# Side-chain replacements in a nanobody against bacterial triosephosphate isomerase

Target, bacterial triosephosphate isomerase: MARRPLVMGNWKLNGSKAFTKELIEGLKAELANVNGCDVAIAPPVMYLAEAETALVGSKIVLGAQNVDVNVKGAFTGDISTEMLKDFGAKYIIIGHSERRTYHKESDEFIAKKFAALKKQV

Starting nanobody, numbered sequentially along the chain: QVQLVETGGGLVQAGGSLRLSCAASGRGAGRSVMAWFRQAPGTEREFVALITWDGNTIYADSVKGRFVISRDNDKNMAYLQMNSLKSEDTAIYYCGADLLPGDDFIIDLDEFDYWGQGTQVTVSS

The two are predicted to dock like this:
């Protein structure tokens, strides 16, 4: 069975606690009657917890803008797939052009992220 | 829409080999990631191996050194060469795939886009 269509709002490098609350409340009101596709947002990692809380009771799905390849251990600063799942993320963006350009992520590195994400499916 | 069909399963004696194939049919242009999982009766589905569009591979510890995943992008095929088979390898083997159109990949953390119906592998002692 094919996946339902998905519309994802990538916040990129934008957000605040206030913005997170206001945007999500507005989306819940405006999208109450939307059918035929799934809707997701991808806030910066700093706002995942607030976004998860604000999305309770809605059909809007949470995503994240990035992930690291390591699962646990001595990788100070990394964010793992399991951490993102713990905060309710269903989708993750990898390979975004801005990361390729500004963080020099190679095709090989992006493939390693993808493999790490899917090992636990 | 894409369909995945696994072939190559069967009965084999311990120590033997089998090669599984996963054919992707239908419209599925672009990059893909393909993987094999297996499930024995009364157990949870278990990851076996994964291969990315550019040939990066990951294996479960239980199969490292015995199984080799490969792909033929021109034919939309993935293969699992299973050597030195053990009775513990007995399971239904499923092929999974994600299709990744474009350069920005939105990845579902809980599921592949497509799954095959599975092919039985039985290793007799």
């Amino acid at each position: 069975m094919a996946r339902r269509p998905l519309v994802m709002g990538n916040w990129k490098l934008n957000g605040s606690k206030a913005f997170t609350k206001e945007l999500i409340e507005g989306l819940k009101a405006e999208l109450a009657n939307v059918n035929g596709c799934d809707v997701a947002i991808a806030p910066p990692v700093m706002y995942l917890a607030e976004a998860e809380t604000a999305l309770v009771g809605s059909k809007i799905v949470l995503g994240a803008q990035n992930v690291d390849v390591n699962v646990k251990g001595a990788f100070t600063g990394d964010i793992s797939t399991e951490m993102l799942k713990d905060f309710g993320a269903k989708y993750i963006i990898i390979g975004h052009s801005e990361r390729r350009t500004y963080h020099k992520e190679s095709d090989e590195f992006i493939a390693k992220k993808f493999a790490a994400l899917k090992k636990q499916v | 829409q894409v369909q995945l069909v696994e072939t190559g399963g069967g009965l084999v004696q311990a120590g033997g080999s089998l090669r599984l194939s996963c054919a992707a049919s239908g419209r599925g242009a672009g990059r893909s990631v393909m993987a094999w999982f297996r499930q024995a009766p009364g157990t949870e589905r278990e990851f076996v191996a994964l291969i990315t569009w550019d040939g990066n591979t990951i294996y479960a510890d239980s199969v490292k050194g015995r199984f080799v995943i490969s792909r033929d992008n021109d034919k939309n095929m993935a293969y699992l060469q299973m050597n030195s088979l053990k009775s513990e390898d007995t399971a239904i083997y499923y092929c999974g795939a994600d299709l990744l159109p474009g350069d920005d990949f939105i990845i579902d953390l809980d599921e592949f886009d497509y799954w095959g119906q599975g092919t039985q592998v039985t290793v007799s002692s």

All structures and outcomes here were computed, not measured in an experiment.

## W53R, I107V and D108N

With W53R, I107V and D108N, the nanobody ranked far lower than the starting baseline. Its I107 had lain against target I92, I94, F114, L117 and K118, and its D108 had formed a salt bridge with target K90. Less hydrophobic bulk and a lost charge may have hurt, but no reliable complex emerged to check this.

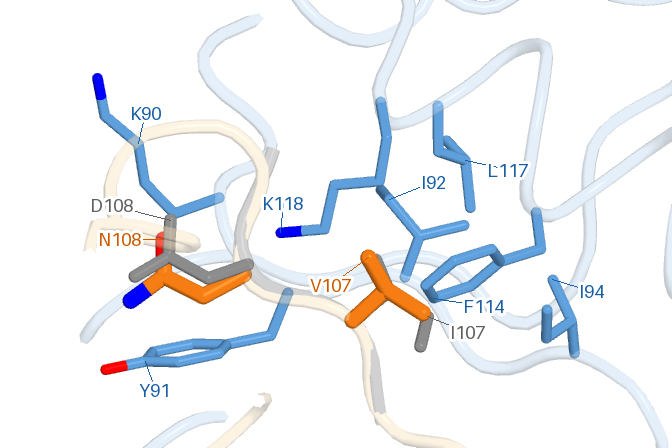
I107V and D108N near target K90, I92 and F114, with old side chains gray, new ones orange and target residues blue. Throughout, dashed lines are the polar contacts of just the one model drawn; the discussion ignores those that don't recur across predictions.

## T52Y and F105Y

This variant, T52Y with F105Y, was predicted to bind far worse. Binder T52 had touched target A111, while binder F105 had made a backbone hydrogen bond with target I94. The variant's placement was uncertain, leaving the cause unexplained.

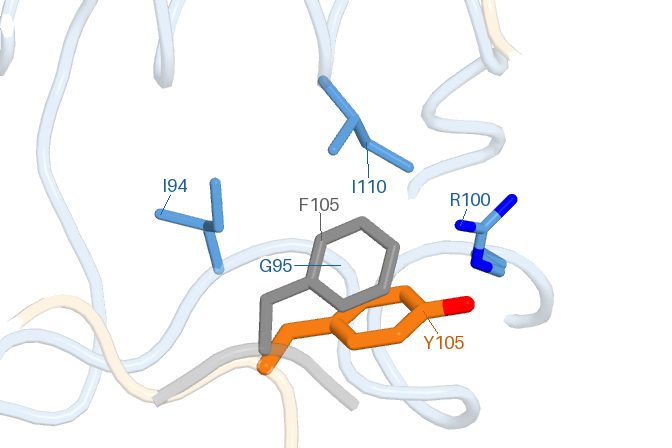
F105Y beside target I94, G95, R100 and I110.

## T52Y, D54R and D108P

The modelled interaction got stronger with T52Y, D54R and D108P, and all three entered the baseline. In CDR2, Y52 reached beyond target A111 to D107, I110 and F114. Binder R54 formed a salt bridge with target D107, replacing an acid near an acid with a complementary pair.

In CDR3, P108 gave up the salt bridge to target K90 but kept the Y91 contact and the backbone hydrogen bond to K118. Binder R31 also no longer sat near the like-charged target R100. The CDR2 gains plausibly outweighed the lost bridge, though no replacement was tested alone.

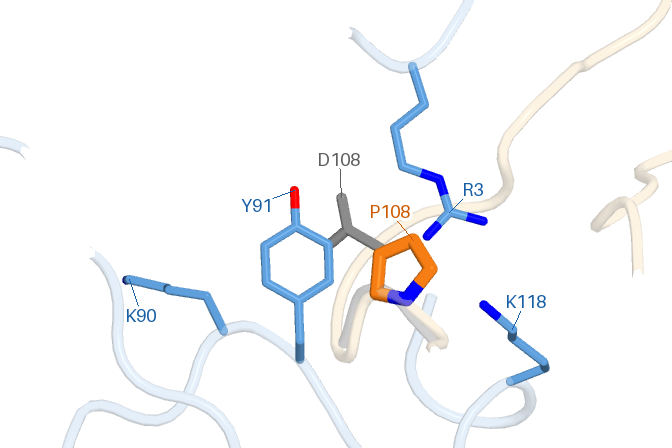
D108P with target K90, Y91 and K118.

## N56L, I58V and I107V

Combining N56L, I58V and I107V gave a variant that ranked lower. Binder L56 kept the same neighbours, but V58 lost target A111 and K112, and binder V107 lost target I94. Each valine is a carbon short of isoleucine, and the thinner packing probably cost more than a new hydrogen bond from binder Y52 to target D107 returned.

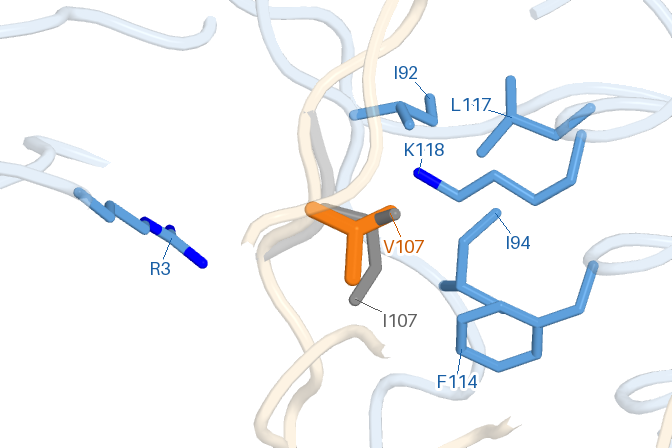
I107V among target I92, I94 and F114.

## L109Q and Y114F

Predicted binding stayed about level after L109Q and Y114F, so neither was kept. Binder Q109 retained the backbone pairing with target K90 and traded some of leucine's packing for an L117 contact and a hydrogen bond to the A89 backbone, apparently an even exchange. Binder position 114 had no lasting contact with either ring.

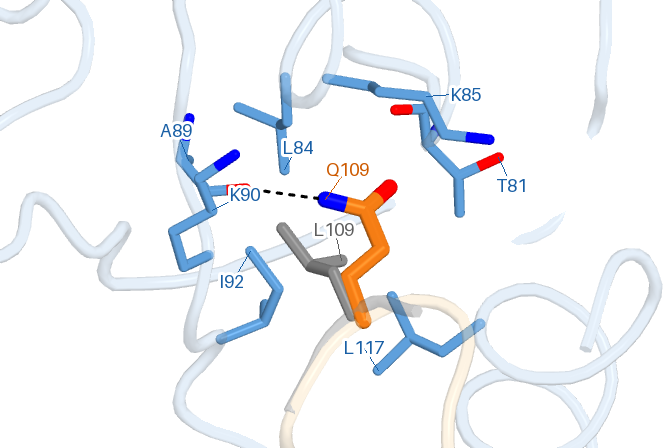
L109Q near target K85, A89, K90 and L117.

## Y52T, W53R and D104I

A far weaker binder was expected from Y52T, W53R and D104I. No convincing complex was found, but threonine removed the ring covering target D107, I110, A111 and F114. Isoleucine also could not reproduce the side-chain hydrogen bonds from binder D104 to target H96 and the S97 backbone. Either loss may have mattered.

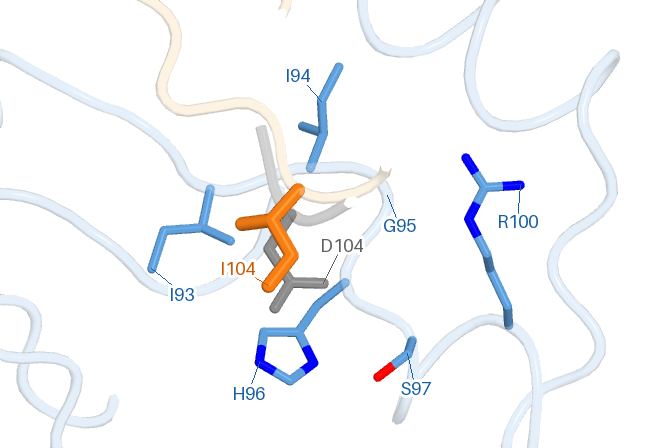
D104I beside target H96 and S97.

## R54Q, N56T and I58L

R54Q, N56T and I58L made the modelled interaction much weaker. The neutral binder Q54 lost the salt bridge to target D107, T56 lost target E108, and L58 kept target K112 but not A111 or A115. Contacts shifted elsewhere too, but a looser CDR2 grip on this helix seemed the likeliest cause.

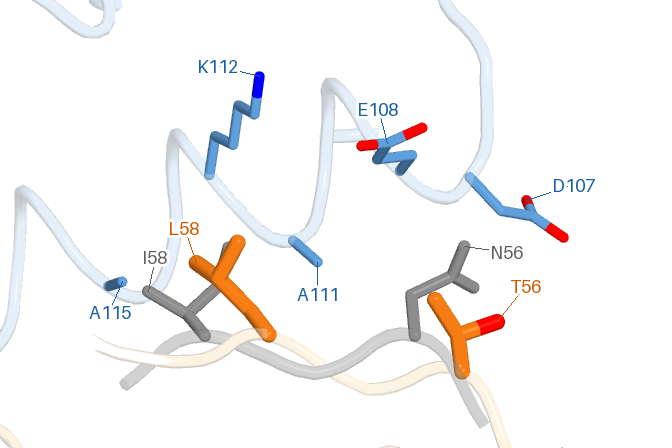
I58L and N56T along target D107, E108, A111, K112 and A115.

## L100I and D104W

The variant carrying L100I and D104W was predicted to bind worse. Binder I100, branched closer to the backbone than leucine, only grazed target F114. Binder W104 rested on target I93 and H96 but lacked aspartate's hydrogen bonds. Extra packing by binder I106 and I107 apparently did not compensate.

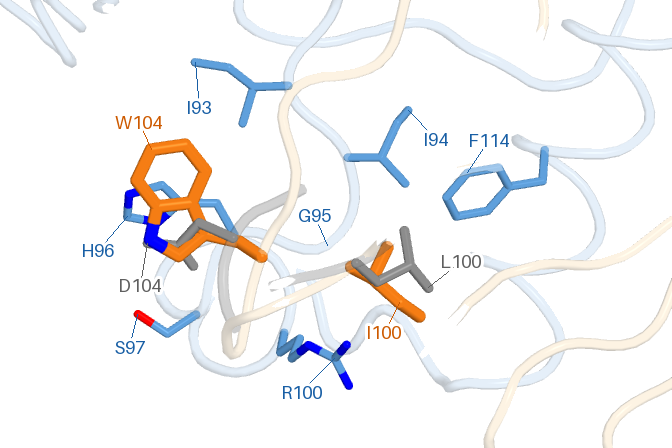
D104W and L100I with target I93, H96, S97 and F114.

## V33K, L100V and F105Y

Together, V33K, L100V and F105Y ranked far lower, and the variant could not be placed reliably. Binder V33 and L100 had both leaned on target F114. A charge at one position and a shorter side chain at the other probably suited that hydrophobic ring poorly.

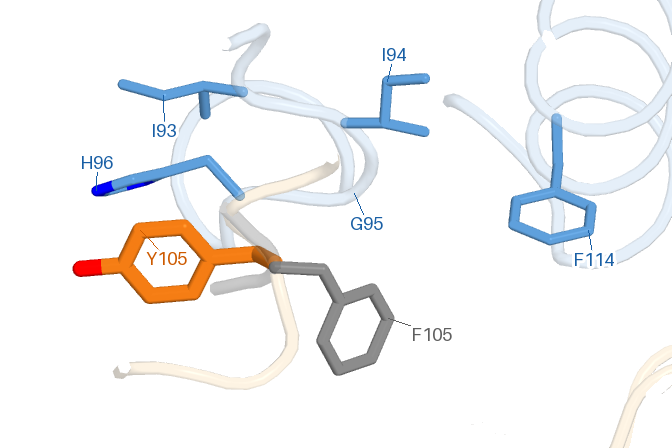
F105Y near target I94, G95 and F114.

## V33I, Y52W and E111M

Binding was predicted to be much worse with V33I, Y52W and E111M. Binder V33 and Y52 had both touched target F114, so enlarging both may have crowded it, although no trustworthy structure showed this. Binder E111 had bonded to target K118 through its backbone, which methionine could in principle also do.

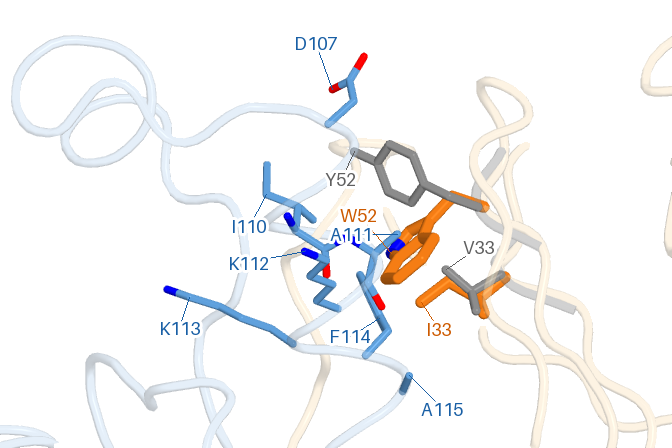
Y52W and V33I, laid onto the baseline's pose, near target D107, I110, A111 and F114.

## D104E, F105Y and E111Q

The variant with D104E, F105Y and E111Q ranked higher and became the baseline. Binder Y105 kept the backbone pairing with target I94 and the contacts with I94 and F114, and added G95. Binder Q111 preserved the backbone bond to target K118.

However, binder E104 touched target H96 without aspartate's hydrogen bonds, and binder Y52 lost target A111, so the contacts did not fully explain the gain. F105Y had also appeared in two much lower-ranked variants, suggesting that the surrounding sequence mattered.

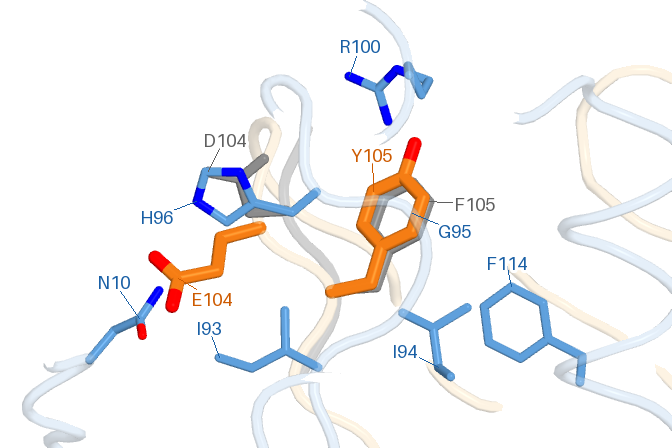
F105Y and D104E beside target I94, G95, H96 and F114.

## Y52F, Y105R and P108M

Y52F, Y105R and P108M were expected to give a much weaker binder, and no dependable complex resulted. Arginine put a charge where a ring had met target I94 and F114, methionine removed proline's backbone restraint, and phenylalanine lacked tyrosine's hydroxyl. Any of these could have contributed.

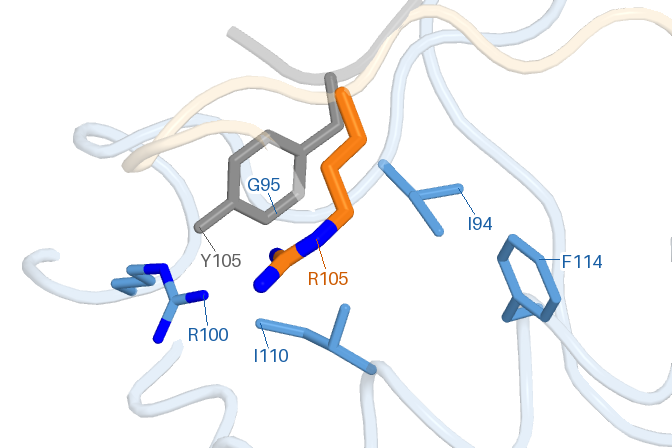
Y105R near target I94, R100 and F114.

## L100G, E104I and Y105F

The modelled interaction got far weaker with L100G, E104I and Y105F, leaving the binding geometry unresolved. Glycine removed a side chain from against target F114, and isoleucine replaced the polar partner of target H96. These seemed likelier causes than binder F105, which earlier baselines had accommodated.

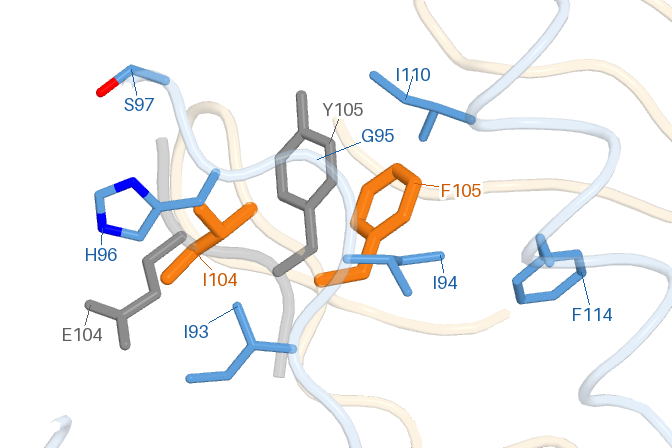
Y105F and E104I with target I94, H96 and F114.

## I58Y and L100V

Pairing I58Y with L100V produced a variant that ranked far lower. Binder Y58 still covered target A111, K112 and A115, whereas binder V100 hardly reached target F114. That loss matched the trouble with other replacements of L100, but a cost from the tyrosine could not be excluded.

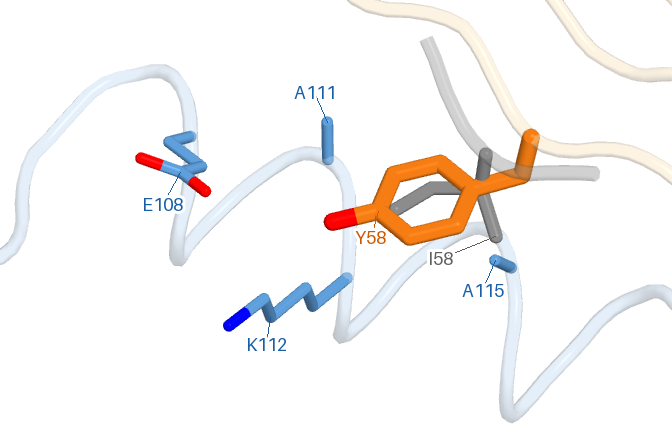
I58Y beside target A111, K112 and A115.

## I58F and P101D

I58F with P101D was predicted to bind better, and both were carried forward. Binder F58 met the same target A111, K112 and A115, perhaps covering the small alanines more fully with its flat ring. Binder Y52 gained a hydrogen bond to target D107, and both Y52 and N56 picked up target A111, while a few other contacts disappeared. Binder D101 had no persistent target contact, though it may have affected the loop's shape.

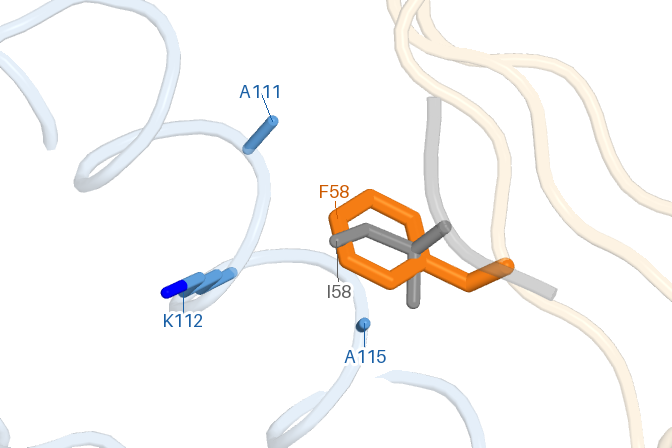
I58F beside target A111, K112 and A115.

## E104L, D110P and Y114E

With E104L, D110P and Y114E, the nanobody was expected to be a far weaker binder. In this baseline, binder E104 had hydrogen-bonded to target H96, D110 had formed a salt bridge with target K85, and Y114 had touched target M1. Leucine and proline could not supply those polar links, a plausible cause, though the variant had no well-defined placement.

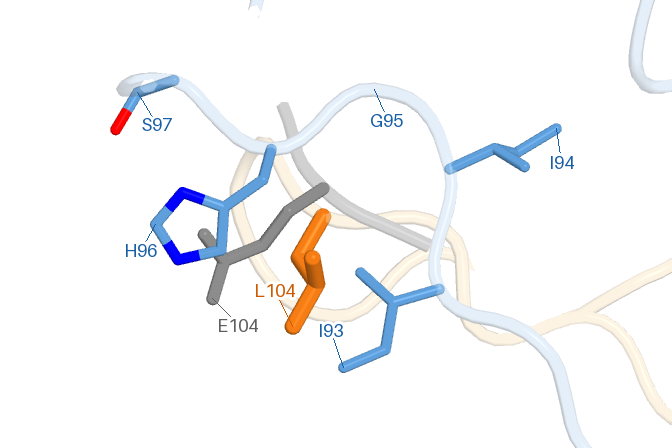
E104L near target G95, H96 and S97.

## The final design and what the target wants

The best design carried T52Y, D54R, I58F, P101D, D104E, F105Y, D108P and E111Q, and ranked far higher than the start.

Final nanobody: QVQLVETGGGLVQAGGSLRLSCAASGRGAGRSVMAWFRQAPGTEREFVALIYWRGNTFYADSVKGRFVISRDNDKNMAYLQMNSLKSEDTAIYYCGADLLDGDEYIIPLDQFDYWGQGTQVTVSS

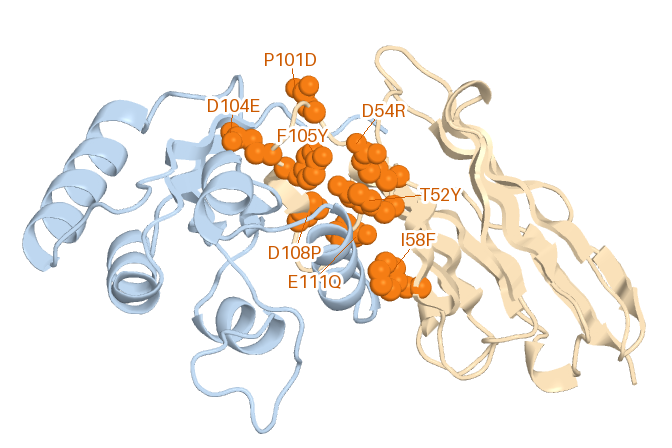
The final complex, with the target pale blue, the binder pale orange and side chains that differ from the start as orange spheres.

The predictions favored a CDR3 running along a target strand, with the backbones of binder 105, 107 and 109 bonded to target I94, I92 and K90. They also favored hydrophobic cover for target F114 from binder V33, Y52, L100, Y105 and I107. Against the target helix, the preferred combination was tyrosine at binder 52, arginine at 54 opposite target D107, and phenylalanine at 58 over target A111 and A115. An acid at binder 104 suited target H96, while binder D98, D110 and D113 paired with target K118, K85 and R3.

The predictions disfavored variants that replaced binder L100, shortened I107, put charges at 33 or 105, or made 104 hydrophobic. Every variant combined replacements, so each single-position preference remains an inference.